Q: The target is a putative amidoligase enzyme from Eubacteriales, possibly a single domain of it: MAIGIQDQYFGTEIEMTGITRQRAAEKVAELFGTRAVCDGGYYGIWSVTDQEGKKWKFMYDGSIYTERRERGRMVPAGREYSTEMVSPKLSYGEMGKLQEVVRCLRHHGAKVNASCG

The starting antibody Fv, numbered sequentially along each chain, is: VH: QVQLVQSGAEVKKPGSSVKVSCKASGYTFTDHAINWVRQAPGQGLEWMGWIAIAFDATYYNPKFKGRVTITADKSTSTAYMELSSLRSEDTAVYYCARLSFHSDNNYWGQGTTVTVSS VL: DIVMTQSPDSLAVSLGERATINCRSSQSLQASDGNNFLEWYQQKPGQPPKLLIYKASNRASGVPDRFSGSGSGTDFTLTISSLQAEDVAVYYCFHVYQDPLTFGGGTKVEIK

A model of the two together, with the target as the first chain:
């Protein structure tokens, strides 16, 4: 192993609305071929394990203006449509995985805002 | 409508390989994994492995590791399962399936009979 | 690997009577959210398996309400409250808790 090679890692927080927190987690679980699990309750955190055992979390974020899709239009929605997705620690070589997750979520109705960071 | 259509029946000699296809339609192929399950005559169901299409990531049941290869062709929306070094006990019906685990949105192919005989 | 043990191997039941099939897993199938990742399938000759029950107790769409699933952790039951002629089949439990996924050995249900 060469000394001085720097592996940089990043985590991402992505705010979304347009689909419920549960549906977002379940669609990402289907994308990975794994399971979505909630830690309970209406404001529970949904966790999805990827193929490498890393966890992707879907959490309530009270700062998000919530919307849902009705007949092709966005309308105000309840708290279940407020989602912050928190990725695991990712290497830069895993950027493609993050992009596929976001593409899948958008395809299934998520309105994704740029990360708050 | 979601549909999984498998390739036709095959008769193979011991020591050869078989490759079964599973053509998907009615959904975005890369958004779901494909599982493979087999069933020998008069026997139970046996899960073989899966592929997460978007990532070309596979998991194989350890019982089959080394003999099973699962692949996918995104351009034709087709998954494949190849079983090598065939033996008579590999005679079975082979199924592909899209499984949800969270809901009743499960879809199965019609099955492909593979007969291994000398 | 999680071992799935079904009992009985076969079962003969009179029309209109109750059929009970048991499934035991070698470890808990219950996730931290309380859901049990256990499914029940029905299979008739020459057909692919048909999902009856998911998450231990949720009836799949189109499945008659005489089918019910119960149990938690390591012990699960499929009940057919009033057996009909069309229910003659082999029934499998199937855990989807973690890889590798495994089926029970099956229970053949027949008319007495």

A: Every structure and binding outcome here comes from computation, and nothing has been measured.

Q: Is the variant with heavy F55Y, light D33F and light D99Y predicted to bind less well than its parent, the starting design?

A: Yes, far less well. In the parent, heavy F55 in CDR-H2 rests against target L31, F32, K97 and E100. Light D33 in CDR-L1 hydrogen-bonds to the backbone of target C38, and light D99 in CDR-L3 forms a salt bridge with target R35. The variant has no reliable placement, and blame cannot be divided among its substitutions.

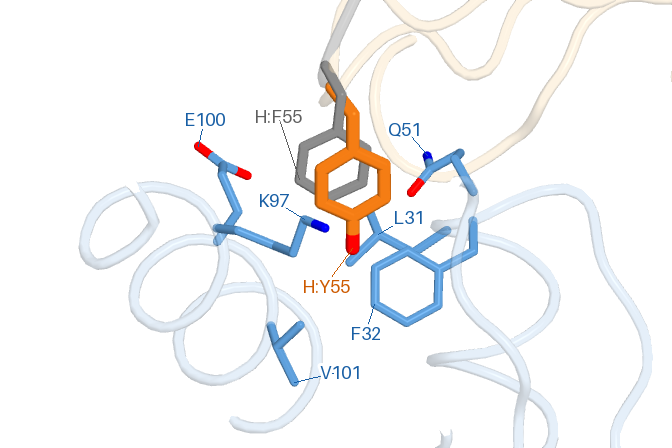
Heavy F55Y on the parent's pose near target L31, F32, K97 and E100, with the old side chain gray, the new one orange and target residues blue. Throughout, dashed lines are the polar contacts of just the one model drawn; the text goes by what most predictions agree on, which may be fewer bonds.

Q: Suppose heavy H102M is introduced. What happens to predicted binding?

A: It weakens sharply. Heavy H102 in CDR-H3 touches target E26, R35 and A36 and hydrogen-bonds to the A36 backbone. Methionine lacks histidine's polar nitrogens, which may be why no convincing pose emerges.

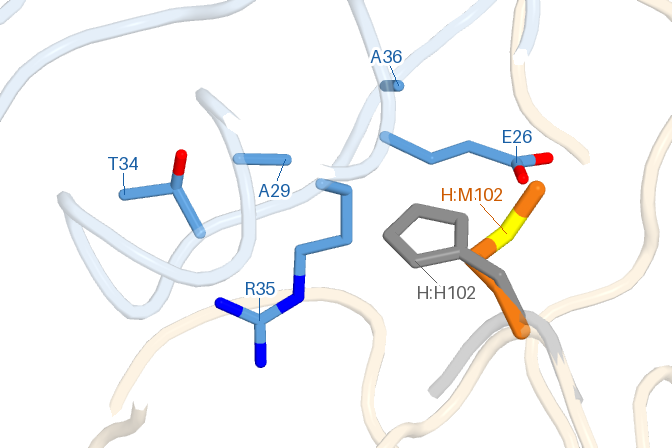
Heavy H102M on the parent's pose near target E26, R35 and A36.

Q: Is the variant with heavy F55H, heavy H102D and light D33M a predicted gain, loss or neutral?

A: A large loss, with no dependable pose. Histidine puts a polar ring by target L31 and F32, aspartate brings negative charge near target E26, and methionine replaces the residue bonded to target C38. Any could be responsible.

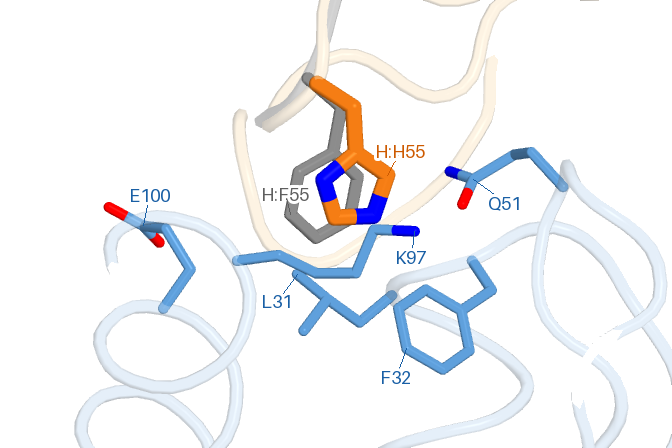
Heavy F55H on the parent's pose near target L31, F32, K97 and E100.

Q: With heavy T30D, is the binder expected to become less sticky toward the target?

A: Yes, much less. Heavy T30 in CDR-H1 only grazes target L31 and R103. Aspartate might seem a natural partner for the arginine, yet the variant has no trustworthy pose. These faint contacts do not explain why.

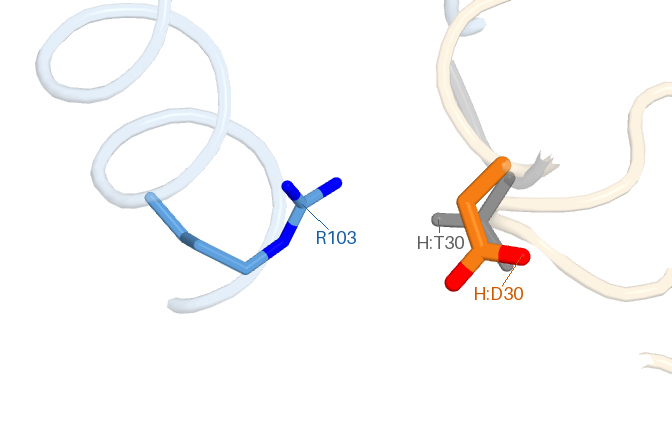
Heavy T30D on the parent's pose near target R103.

Q: My colleague thinks heavy H32Y binds more poorly than the parent. Do the predictions agree?

A: No, it is predicted to bind more strongly. This CDR-H1 position keeps its packing on target E30 and gains a hydrogen bond to target K27, although heavy H102 loses its packing on target A36. Tyrosine's longer reach plausibly suits this polar helix surface. This variant becomes the parent.

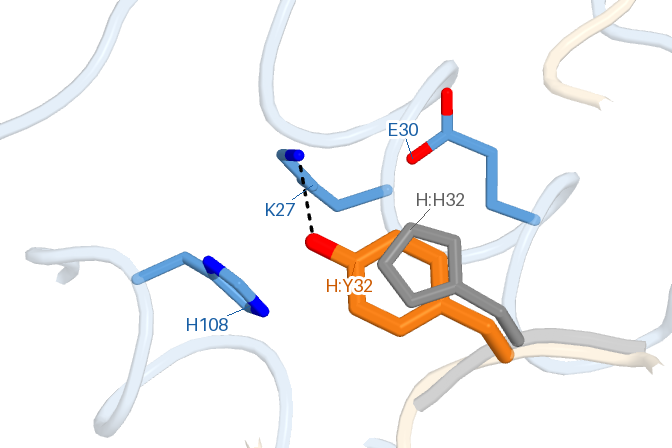
Heavy H32Y with target K27, E30 and H108.

Q: True or false: heavy D31G is predicted to bind less tightly than the parent.

A: True, by a wide margin. Heavy D31 in CDR-H1 forms a salt bridge with target R103, touches C104 and hydrogen-bonds to H108. Glycine leaves no side chain against that helix and may loosen the loop. The variant cannot be placed reliably.

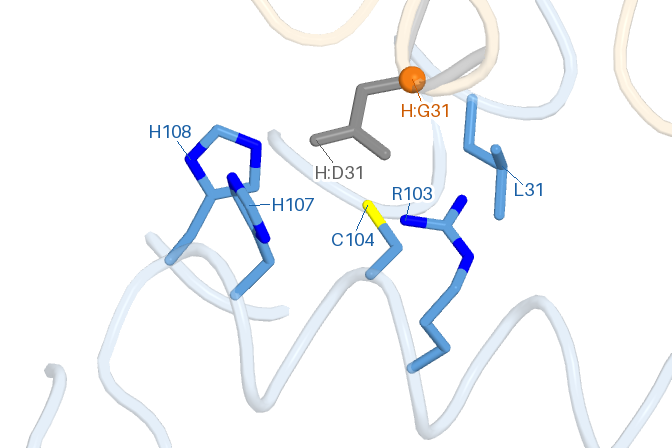
Heavy D31G on the parent's pose near target R103, C104 and H108.

Q: Does heavy D31F bind less well than the parent in the predictions?

A: No, it is predicted to bind better and becomes the parent. The salt bridge and the hydrogen bond to target H108 give way to a ring lying against target R103, C104 and H107. The charge is therefore dispensable, and broad packing on the helix seems to more than replace it.

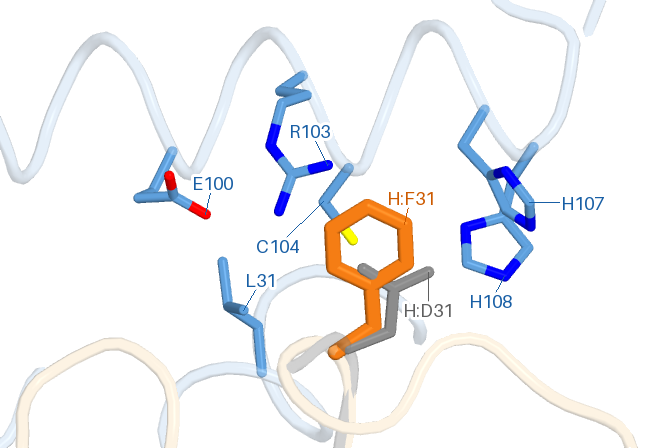
Heavy D31F with target R103, C104, H107 and H108.

Q: Suppose heavy H102N, light N35S and light Y97F come together. What happens to predicted binding?

A: It improves, and all three are carried forward. Heavy N102 keeps the packing on target E26 and A36 and the bond to the A36 backbone, but gives up target R35. Light F97 in CDR-L3 bonds through its backbone to target R35, which the tyrosine only brushed. Light position 35 in CDR-L1 has no lasting contact either way, while heavy S100 now touches target E30. No single substitution can take the credit.

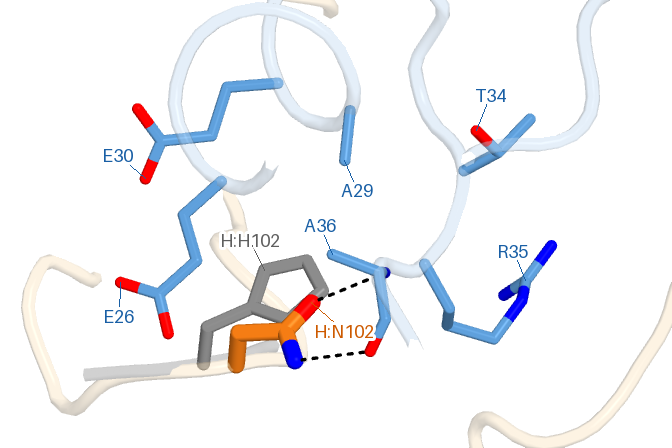
Heavy H102N with target E26, E30, R35 and A36.

Q: How would you label heavy N102W: predicted gain, loss or neutral?

A: A large loss. Tryptophan spreads over target E26, A29, E30 and R35 but drops the bond to the A36 backbone. Heavy S100 loses target E30, and heavy Y32 loses a hydrogen bond it makes to target H108 in this parent. New packing, of heavy F31 on target H108 and heavy A52 on target F32, evidently cannot compensate. The bulky ring probably disturbs the polar contacts around it.

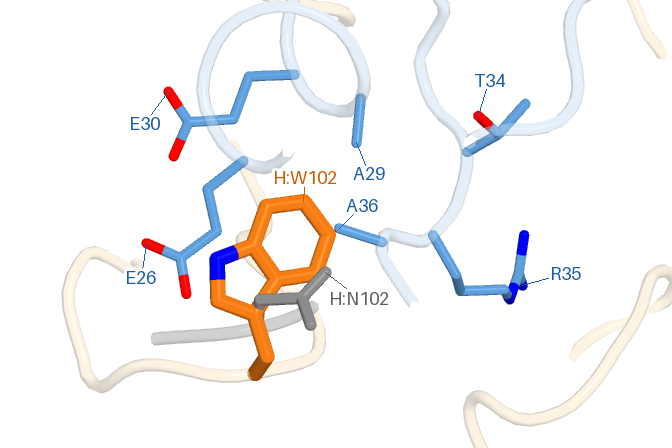
Heavy N102W with target E26, A29, E30, R35 and A36.

Q: Does reverting with light F97Y make the binder less sticky, as modelled?

A: No, it is predicted to be about equally sticky, and the parent stays. Both residues bond to target R35 through their backbone, so the hydroxyl seems immaterial. The earlier gain thus probably owes little to light Y97F.

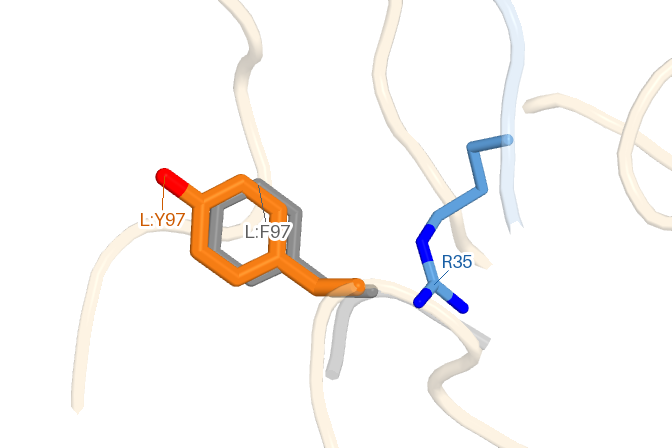
Light F97Y with target R35.

Q: Is it true, as my colleague expects, that heavy F101H binds more poorly?

A: Yes, it is predicted to bind far more poorly, with no credible pose. Heavy F101 in CDR-H3 lies against target R35. A phenyl ring suits arginine's flat, positive end, and the smaller, more polar histidine is likely a worse partner.

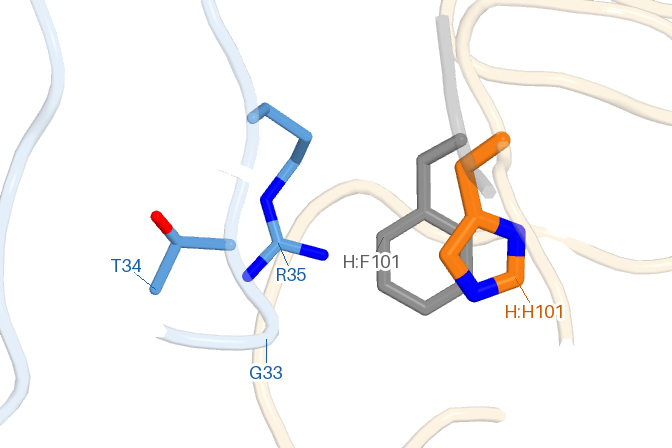
Heavy F101H on the parent's pose near target G33, T34 and R35.

Q: True or false: light Q30L lowers predicted affinity.

A: False; predicted binding is roughly equal. Neither residue at this CDR-L1 position keeps in contact with the target, and the substitution is not retained.

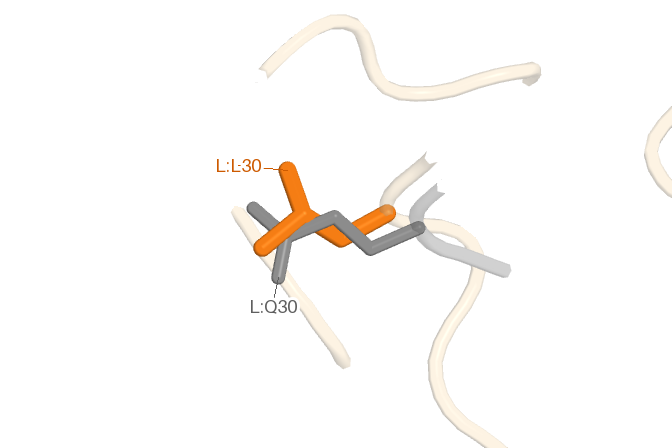
Light Q30L, with no target residue close enough to draw.

Q: Is the variant with heavy T30S, heavy F31T and light S32F expected to bind less well?

A: Yes, far less well. Heavy S30 preserves the hydrogen bond that heavy T30 now makes to target R103. Heavy T31, however, loses the ring's packing and a backbone-to-backbone bond with target L31, and only skims the helices. Light F32 in CDR-L1 trades serine's hydrogen bond to target D39 for packing on V37, C38 and D39. Heavy Y32 regains its bond to target K27. The losses at heavy 31 and light 32 are both plausible causes, but neither is isolated.

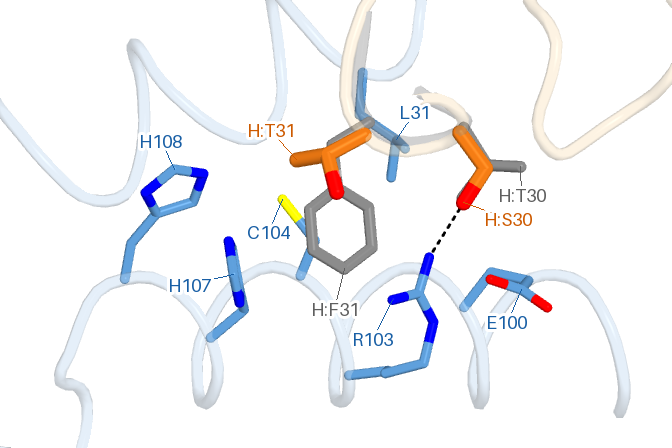
Heavy F31T and heavy T30S with target L31, R103, C104 and H107.

Q: What would light D33T do to predicted binding?

A: It would weaken it greatly. Threonine still bonds to the backbone of target C38, while its packing shifts from target V37 and C38 to C38 and D39. Aspartate's shape or charge may matter, but the contacts hardly account for so large a drop.

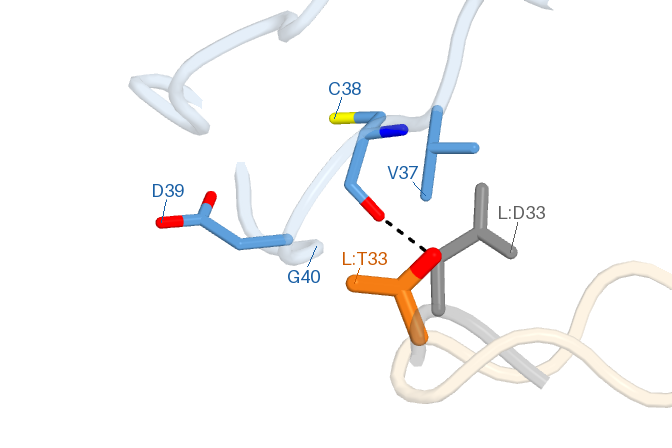
Light D33T with target V37, C38 and D39.

Q: Label light F37D as a predicted gain, loss or neutral.

A: A large loss. Light F37 in CDR-L1 covers target R35 and V37, whereas aspartate scarcely reaches R35 and forms no salt bridge. Heavy N102 also loses target E26. The ring's surface appears to be worth more here than an opposite charge.

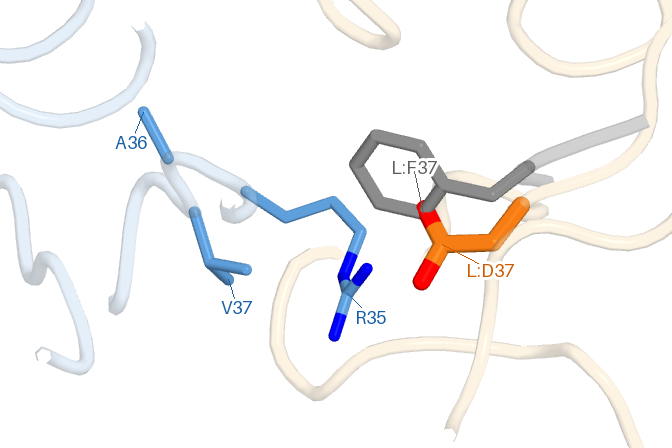
Light F37D with target R35, A36 and V37.

Q: With heavy A33N, does the modelled binder become less sticky?

A: Yes, it is predicted to be far less sticky, and its placement is uncertain. Heavy A33 in CDR-H1 makes only glancing contact with target E30 and G33. There may be no room for a larger, polar side chain.

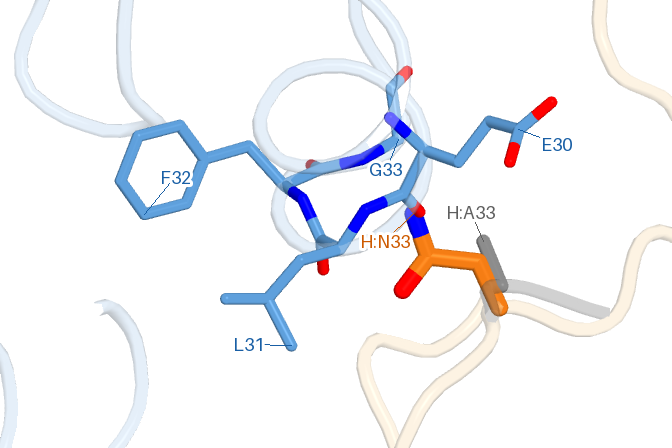
Heavy A33N on the parent's pose near target E30 and G33.

Q: My colleague suspects heavy W50A binds more poorly. Is that the prediction?

A: No, predicted binding is comparable, and the parent stays. Heavy W50 in CDR-H2 packs against target G33 and Q51. Alanine loses both, and light F97 loses its bond to target R35. However, heavy A52 now touches target F32, while heavy Y59 bonds to that residue's backbone and contacts target Q51. These neighbors seem to compensate.

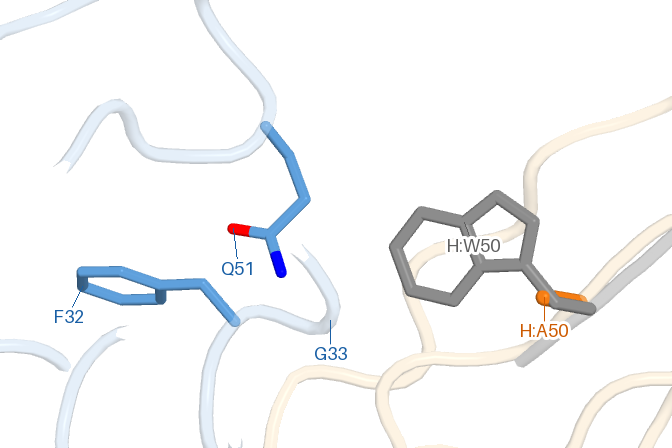
Heavy W50A with target F32, G33 and Q51.

Q: Which design is best overall?

A: The one carrying heavy D31F, H32Y and H102N with light N35S and Y97F. It has a confidently modelled interface and is predicted to bind far better than the start: VH: QVQLVQSGAEVKKPGSSVKVSCKASGYTFTFYAINWVRQAPGQGLEWMGWIAIAFDATYYNPKFKGRVTITADKSTSTAYMELSSLRSEDTAVYYCARLSFNSDNNYWGQGTTVTVSS VL: DIVMTQSPDSLAVSLGERATINCRSSQSLQASDGSNFLEWYQQKPGQPPKLLIYKASNRASGVPDRFSGSGSGTDFTLTISSLQAEDVAVYYCFHVFQDPLTFGGGTKVEIK

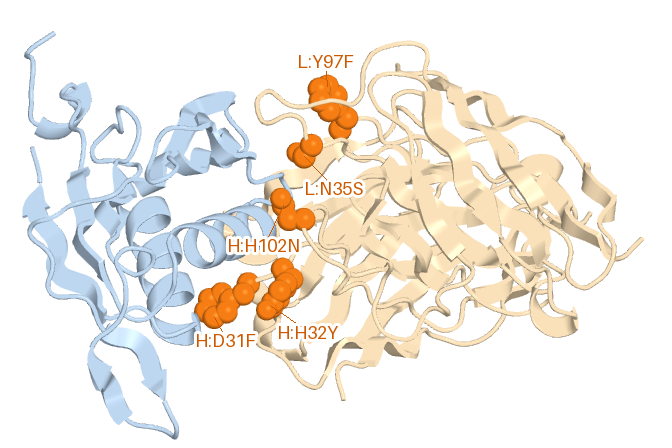
The final complex, with the target pale blue, the binder pale orange and side chains that differ from the start as orange spheres.

Q: What does this target want from a binder?

A: The predictions favor aromatic rings on two patches. On the target's helices, these are heavy F31 against R103, C104 and H107, and heavy Y32 against E30. Heavy F55 also packs there, though it is never varied alone. Around target R35 and V37, they are heavy F101 and light F37.

Compact polar residues complete the interface: asparagine or histidine at heavy 102 for the target A36 backbone, aspartate at light 33 for the target C38 backbone, and heavy T30, heavy S100 and light S32 for target R103, E30 and D39 respectively. Heavy 33 does better as alanine than as asparagine, while heavy 50, light 30 and light 97 tolerate the substitutions tried.

The predictions disfavor shrinking the rings at heavy 31, heavy 101 or light 37, putting methionine or tryptophan at heavy 102, and adding aspartate at heavy 30 or light 37 merely because a target arginine lies nearby.